# Antibody Fv design against a G3BP-like NTF2 domain

The target was the NTF2 domain of the putative G3BP-like protein from Schizosaccharomyces pombe.

Target sequence: IGWMFVQEYYTYLNKEPNRLHCFYTKKSTLIHGDEGESISLCHGQQEIHNKILDLDFQNCKVLISNVDSLASSNGGIVIQVLGEMSNKGKLSRKFAQTFFLAEQPNGYFVLNDIFRF

Starting Fv, with the heavy chain (HC) and light chain (LC) each numbered sequentially: VH: QVQLQQSGPRLVRPSQTLSLTCAISGDSISTTSRVWSWIRQSPSRGLEWLGRTVYKSSWRNDYAVSVKSRITVNPDTSRNQFTLQLNSVTPEDTALYYCARAEKEGPVMTGYWFGYWGQGTLVTVSS VL: QSALTQPASVSGSPGQSITISCTGTSSDVEDIDGVNWYQQHPDKAPKVLLYELDRRPSGVSSRFSGSKSGNTASLTISGLQAEDQADYHCSSYDDDDRAVFGGGTKLTVL

This is the structural model for those sequences.
């Protein structure tokens, strides 16, 4: 699940960023920012969607260097991704992104998402 | 090709148990994360989700709050079918009952929809 | 009362476009967690038309499109045809991932 999710997530980020919100629910939370930046938490699928649109991913290319996946409480999965991304053809930037996947009857969803450059 | 074939009685007396069966062909009921549901329809309430069963390491069931005290959904792996049992029925339980399989675009995507439905069984609860 | 409100009926003439609304009476539709639309002809089981707001399954005409504004989702049928006369149901999910349905809309093609 872990590596398959990561491939799927960044494929959507590259090809269909307007659908990334489909990984999240009304219960989900997201943080997205630079190292050390003071930022507000996005809560719920609508705020997360608006934030993703504001990030304006256009032909964003992602190179993944590490994916770690650990089983956690209640069937959840913690995933840490290290990599680099280049949006709009600009210089690539290193990032770390941590996901917590919570169970649903027929799969999972992203409950928590922490992204930092 | 997935098909859901329903069977069961069409008339049930008040206070008795309504029992319906959904036989599955073209798929296995024990496929991991494949969700099997019961949904009913009446003119006054429209479509109403009743409950589901799914295999994820073990069988897990979930039921609508409105019927939770009276409903059981049972998988039967040997016959590749699942059943609805609704106890202590009243005339308000008169409805067209459907079984359905939930579909999902991917294992982590959040949405699901009902892509396969049984043919429906009209159950009348009457003295 | 269901948590999703639909008009009881709508009508249109062949070739016109019509819109069927689905409004949350709670926060369920305010999120874009997914709104599904089902078409149901008389004496038949519902058939999915759109899933995850605006996605069409294989075999569903591009005349059917979905959108959302605030807590209201909309199904739009363009180029209305006689065979579009049916009941239309919207669906979403509650906080426990259980399906919730609207009351249904009867579409009459005049």

All structures were generated computationally, and the effects on binding were predicted from their interfaces rather than measured.

## The target's E8 helix and exposed loops

Round 1 combined HC T32R in CDR-H1 with HC G106R in CDR-H3, and the modelled interaction stayed about the same. Neither original residue had a steady contact. HC R32 still had none, while HC R106 formed a salt bridge with target E8. Hydrogen bonds from HC K56 and K104 to the target backbone were lost, possibly offsetting that gain. The starting design remained the current lead.

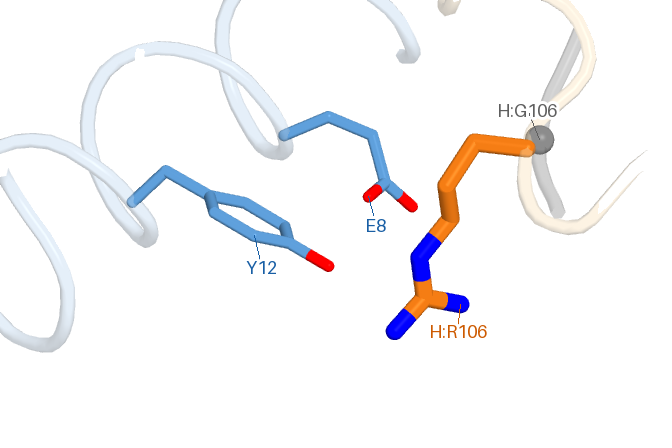
HC G106R beside target E8 and Y12, with the old side chain gray, the new one orange and target residues blue. Each close-up shows one of several predicted models, with close polar atoms joined by dashes; the text counts only contacts that most of the models share.

Round 2 tried HC S33G, with no appreciable change in predicted binding. The serine had rested against target N106, whereas glycine only grazed that loop, suggesting that this side chain contributed little.

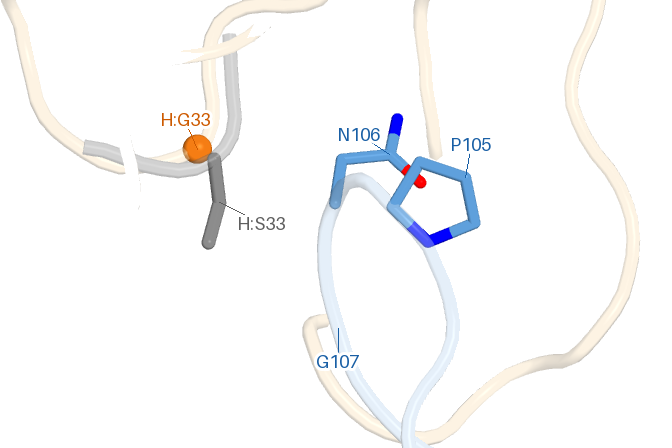
HC S33G near target P105, N106 and G107.

In round 3, LC R55N and D95Q gave a design expected to bind about as well as the current lead. The CDR-L2 replacement removed a salt bridge with target E16, but also a positive charge close to target R19, and those effects may have cancelled. In CDR-L3, glutamine gave up the salt bridge with target K26 while keeping a backbone hydrogen bond to target K27.

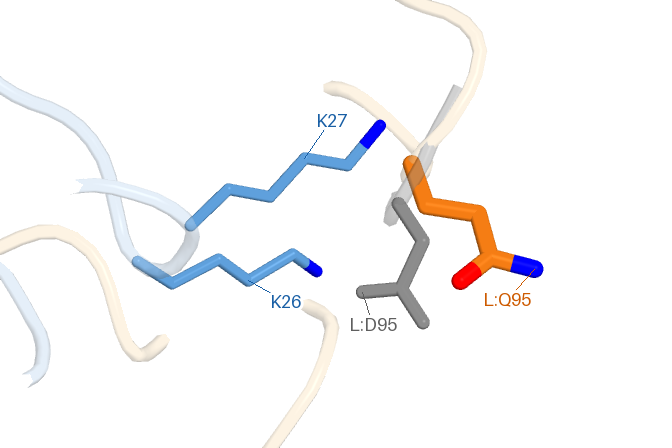
LC D95Q beside target K26 and K27.

## CDR-H3 along target C22 and Y108

Round 4 brought together HC S33N, P107E and T110V with LC A99T. The modelled interaction was essentially unchanged. HC positions 107 and 110 kept their main-chain hydrogen bonds with target Y108 and C22, respectively, although valine lost threonine's additional bond to C22. HC E107 touched target I1, HC N33 still met target N106, and LC position 99 stayed off the interface.

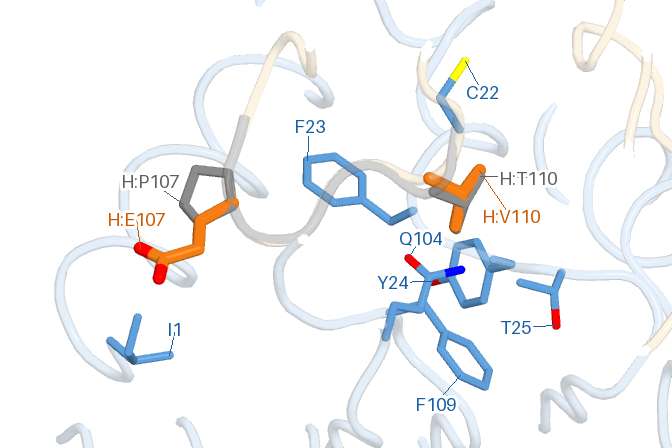
HC T110V and P107E with target I1, C22 to T25, Q104 and F109.

Round 5 tested HC T110V alone, and the modelled interaction probably got weaker. Valine has nearly the shape of threonine and still lay against target F23, Y24, T25 and F109. It lacks the hydroxyl that had bonded to the backbone of target C22, a plausible cost, although HC R52 and V54 also lost contact with target P105.

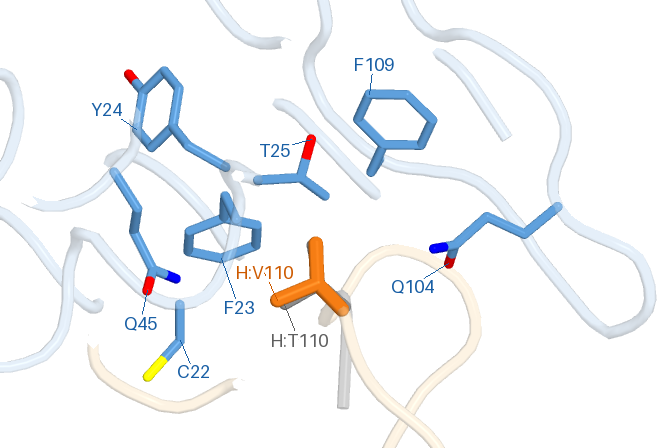
HC T110V among target C22 to T25, Q45, Q104 and F109.

HC S33F, V54I and T110I were joined by LC I32Q in round 6, leaving predicted binding about level. The larger HC residues occupied much the same sites as before, with phenylalanine also reaching target G107. Like valine, HC I110 kept the main-chain bond to target C22 without the hydroxyl bond. LC Q32 lost isoleucine's contacts with target Q45 and H49. Added hydrophobic bulk brought no net benefit in this combination.

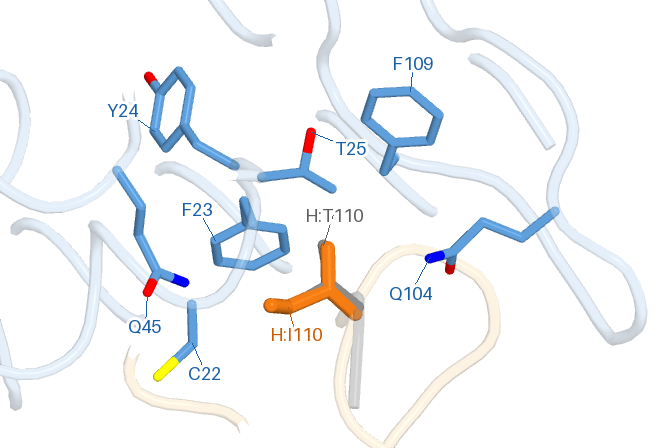
HC T110I among target C22 to T25, Q45, Q104 and F109.

Round 7 introduced HC S33G, K104R and P107E with LC D31N, and the result was expected to be a weaker binder. HC K104 had hydrogen-bonded to target Q104 and the Y108 backbone; arginine bonded to target N106 instead. HC G33 scarcely reached N106, and HC V35 and V54 lost target P105. HC E107 kept its main-chain bond, while LC N31 traded target K26 for hydrogen bonds to Q45 and Q46. A looser hold around target P105 may have been responsible, but no single replacement could be blamed.

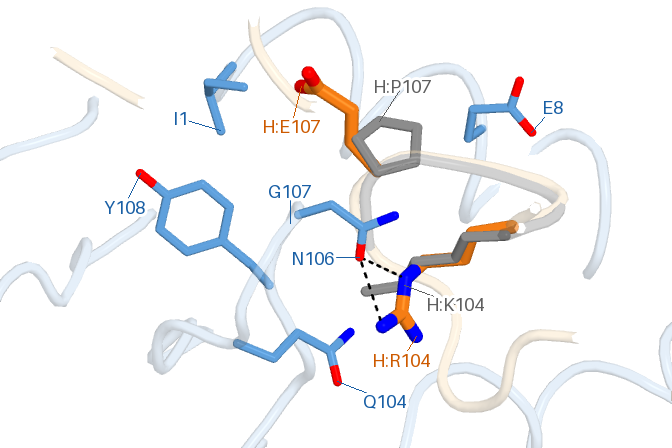
HC K104R and P107E with target I1, E8, Q104 and N106 to Y108.

Round 8 isolated HC P107E, and the modelled interaction held steady. Glutamate added contact with target I1 and preserved the hydrogen bond with the target strand at Y108. That bond joined main-chain atoms, which may explain why such different side chains were tolerated. The starting design was still the current lead.

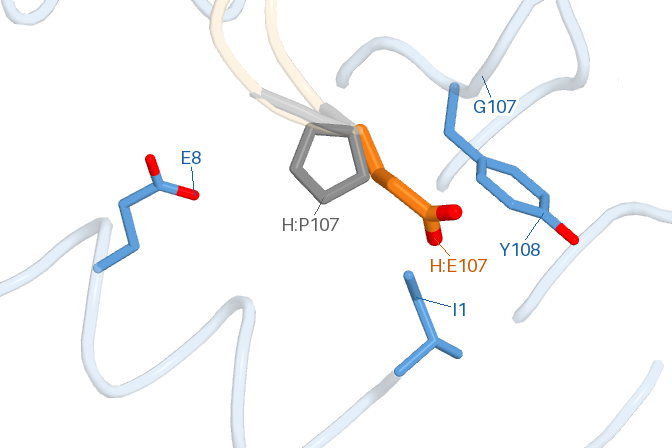
HC P107E near target I1, E8, G107 and Y108.

## The CDR-H3 tip and neighbouring light-chain loops

In round 9, HC G106R came with LC D31N, G34N and Y93F, and the modelled interaction got stronger. Where glycine had made no steady contact, arginine lay along target E8 and Y12 and hydrogen-bonded to Y12. Its long arm and polar end suited that helical face. LC N31 lost the contact with target K26, and neither LC N34 nor F93 engaged the target steadily. HC G106R had brought no gain in round 1, so the credit belonged to the combination, which became the current lead.

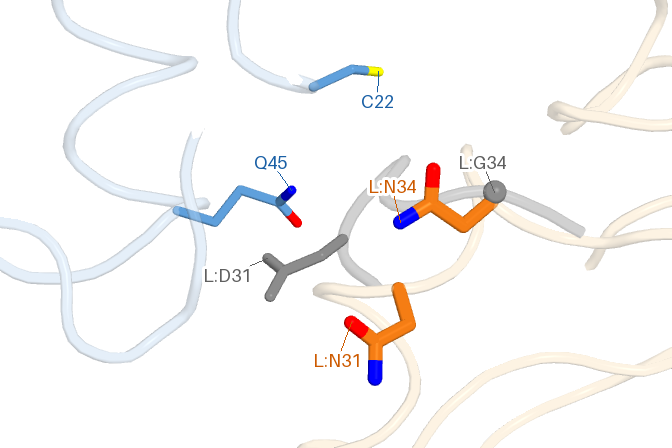
LC D31N and G34N near target C22 and Q45, with the old binder laid onto the new pose.

Round 10 made the single replacement HC M109Y, giving what was expected to be a stronger binder. Tyrosine met the same target residues as methionine, Y12, C22 and F23, and added a main-chain bond with target Y108. Nearby, HC R106 gained a salt bridge with target E8, and LC R55 a hydrogen bond to target Y12. A rigid ring probably fitted this aromatic patch better than a flexible chain. The replacement was carried forward.

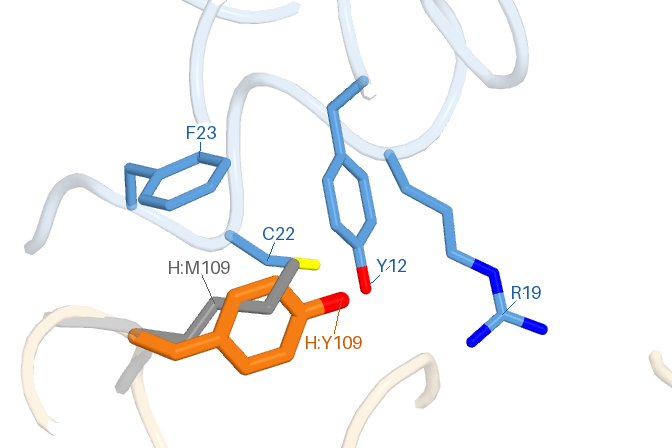
HC M109Y beside target Y12, R19, C22 and F23.

With HC R106Y, P107E and Y109M plus LC L53V in round 11, the modelled interaction got weaker. HC Y106 bonded to the backbone of target M4 and F5, but gave up arginine's salt bridge with target E8 and hydrogen bond to Y12. HC E107 kept its main-chain bond, and LC position 53 lost only a marginal contact with target R19. Methionine retained tyrosine's contacts, yet undoing round 10 likely contributed to the decline.

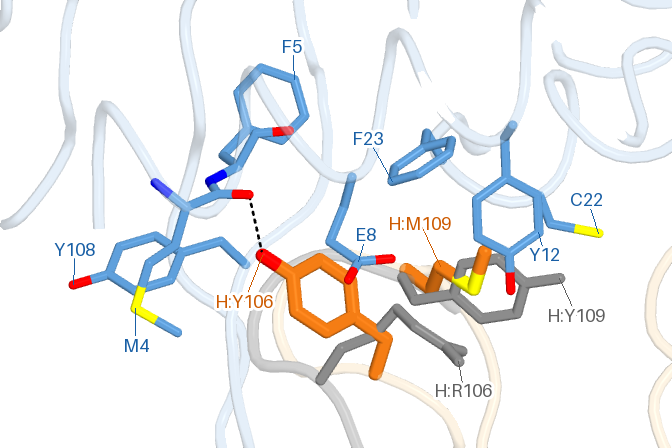
HC Y109M and R106Y with target M4, F5, E8, Y12, C22, F23 and Y108.

Round 12 combined HC P107G and Y109M with LC N34Y and D96S. This design was expected to be a far weaker binder. Glycine lost proline's contact with target I1 and may have made CDR-H3 too flexible, while methionine again displaced the aromatic ring. LC S96 lost the salt bridge that aspartate had made with target K27, and LC position 34 still had no steady partner. Several costs may have added up.

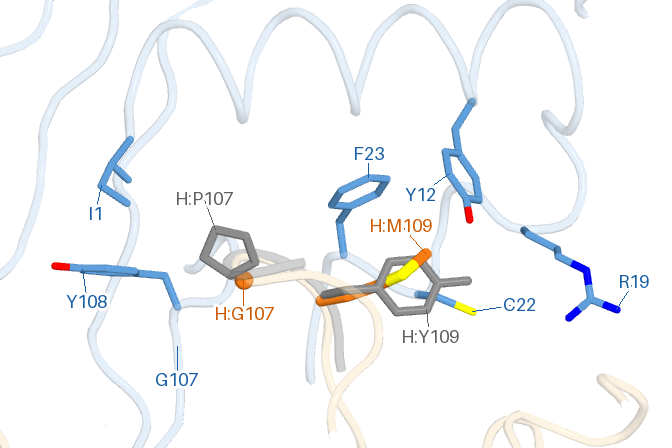
HC Y109M and P107G with target I1, Y12, C22, F23 and Y108.

Round 13 applied HC P107E alone to the current lead, and predicted binding hardly moved. Both residues touched target I1 and bonded to the Y108 backbone. The salt bridge between HC R106 and target E8 disappeared without an evident penalty, suggesting that it was not decisive by itself. Proline stayed.

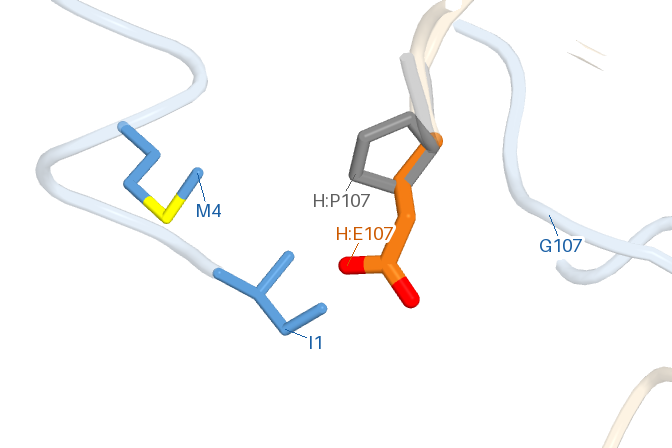
HC P107E near target I1, M4 and G107.

Round 14 tried HC S33N, P107E, Y109D and T110V, and the modelled interaction got much weaker. HC D109 kept its main-chain bond but lost the contacts with target Y12, C22 and F23. HC N33 and E107 preserved their predecessors' contacts, while HC V110 exchanged the hydroxyl bond for packing. Those three replacements had been tolerated together in round 4, so the likeliest cause was a short, charged side chain facing a largely nonpolar patch.

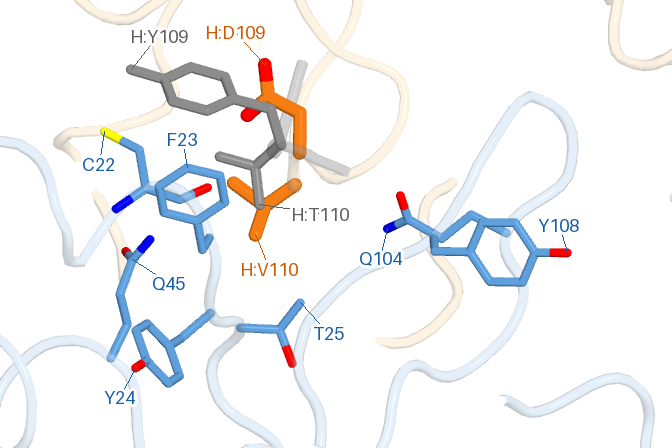
HC T110V and Y109D with target C22 to T25, Q104 and Y108.

Round 15 used just HC P107E and T110V, and the design was expected to bind about as well as the current lead. Both main-chain bonds persisted, and valine leaned on target C22 and Y24 in place of the hydroxyl bond. Neither replacement was adopted, but their tolerance strengthened the case against HC Y109D in round 14.

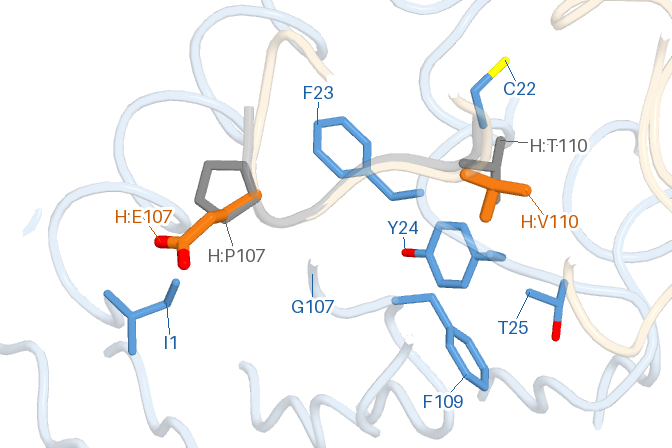
HC T110V and P107E with target I1, C22 to T25, G107 and F109.

## The target's P105 turn and the light-chain edge

Round 16 paired HC V54W with T110V, and the modelled interaction got slightly stronger. Tryptophan in CDR-H2 took over valine's contact with target P105, while HC V110 rested against target C22 and kept its main-chain bond there. Aromatic faces often pair well with proline rings, and HC T110V had shown no benefit earlier, so tryptophan was the likelier contributor, though it was not tested alone. Both replacements entered the current lead.

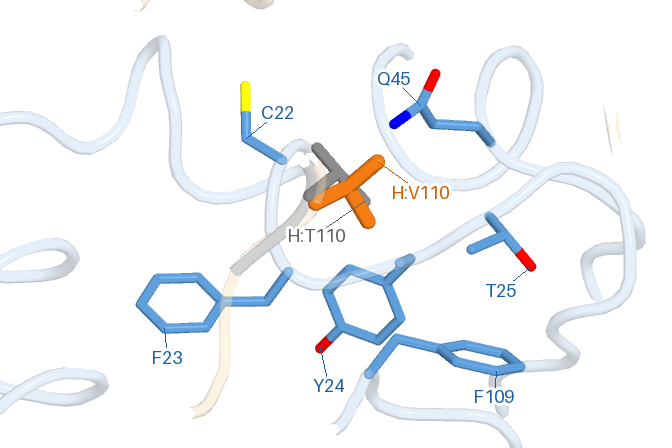
HC T110V among target C22 to T25, Q45 and F109.

LC D33Y in round 17 left the modelled interaction about as strong as before. This CDR-L1 aspartate had hydrogen-bonded to target H21 and touched C22; tyrosine lay across target R19, H21 and C22 without that bond. Broader packing seemed an even trade for the polar contact, and aspartate was retained.

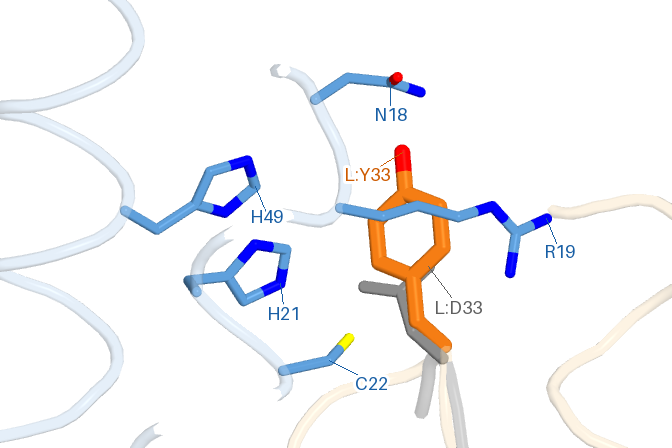
LC D33Y beside target N18, R19, H21, C22 and H49.

Round 18 tested HC K104R with LC L53D, and the design was expected to be neither a stronger nor a weaker binder. Arginine exchanged lysine's hydrogen bond to target Q104 for one to the P105 backbone. LC L53 had only brushed target R19, and aspartate formed no steady contact despite its complementary charge. The current lead was unchanged.

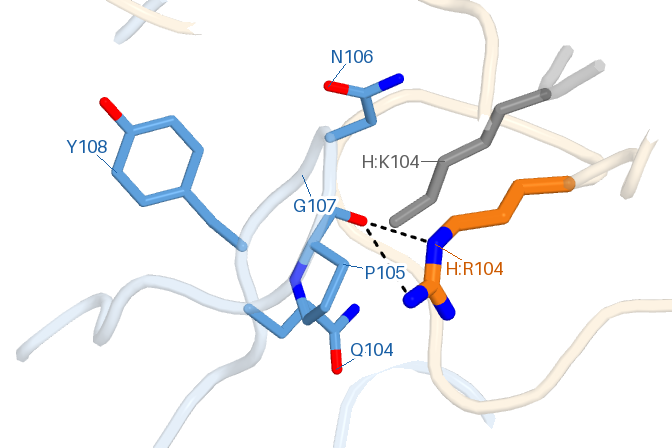
HC K104R beside target Q104 to Y108.

Round 19 combined HC V35N and R60S with LC S26D and D95E, and the modelled interaction got weaker. Polar HC N35 largely withdrew from target P105 and N106, and HC S60 lost the salt bridge with target E103. LC E95 still touched target K26 but no longer formed a salt bridge, although it kept the charge. LC position 26 remained out of contact. The lost packing and charge pairs plausibly shared the blame, and none of these replacements was kept.

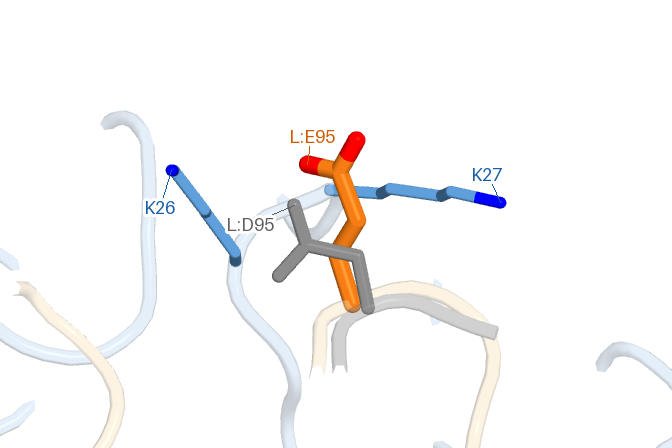
LC D95E beside target K26 and K27.

## The whole interface

The best design was the lead from round 16, carrying HC V54W, G106R, M109Y and T110V with LC D31N, G34N and Y93F. It was expected to be a far stronger binder than the starting Fv, and its interface was predicted with confidence.

Final sequence: VH: QVQLQQSGPRLVRPSQTLSLTCAISGDSISTTSRVWSWIRQSPSRGLEWLGRTWYKSSWRNDYAVSVKSRITVNPDTSRNQFTLQLNSVTPEDTALYYCARAEKERPVYVGYWFGYWGQGTLVTVSS VL: QSALTQPASVSGSPGQSITISCTGTSSDVENIDNVNWYQQHPDKAPKVLLYELDRRPSGVSSRFSGSKSGNTASLTISGLQAEDQADYHCSSFDDDDRAVFGGGTKLTVL

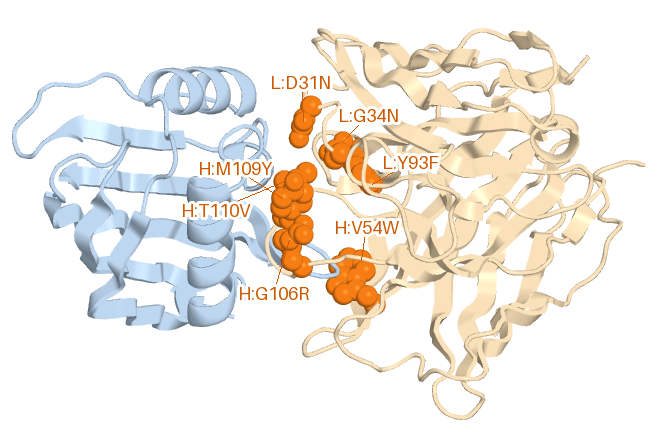
The whole final complex, with the target pale blue, the binder pale orange and side chains that differ from the start as orange spheres.

The predictions favored an interface carried by CDR-H3, with main-chain bonds from HC positions 107 and 109 to target Y108 and from HC position 110 to target C22. The clearest preference was for tyrosine at HC 109, against target Y12, C22 and F23. Beside it, HC V108, which was never varied, supplied a hydrophobic contact with target F5, L101, Y108 and F109. Arginine at HC 106 suited target E8 and Y12, though its benefit appeared only in combination. HC 107 accepted proline or glutamate, and HC 110 accepted beta-branched residues, with valine alone probably a step down from threonine.

Around that core, the favored design covered target P105 with nonpolar HC V35 and W54. It also matched the surrounding charges, with basic HC K56 and R60 facing target E103, and acidic LC D54, D95 and D96 facing target R19, K26 and K27.

The predictions argued most strongly against giving up the ring at HC 109, especially for aspartate. On evidence from combined replacements only, they also discouraged glycine at HC 107, a polar residue at HC 35, and removal of the charges at HC 60 or LC 96.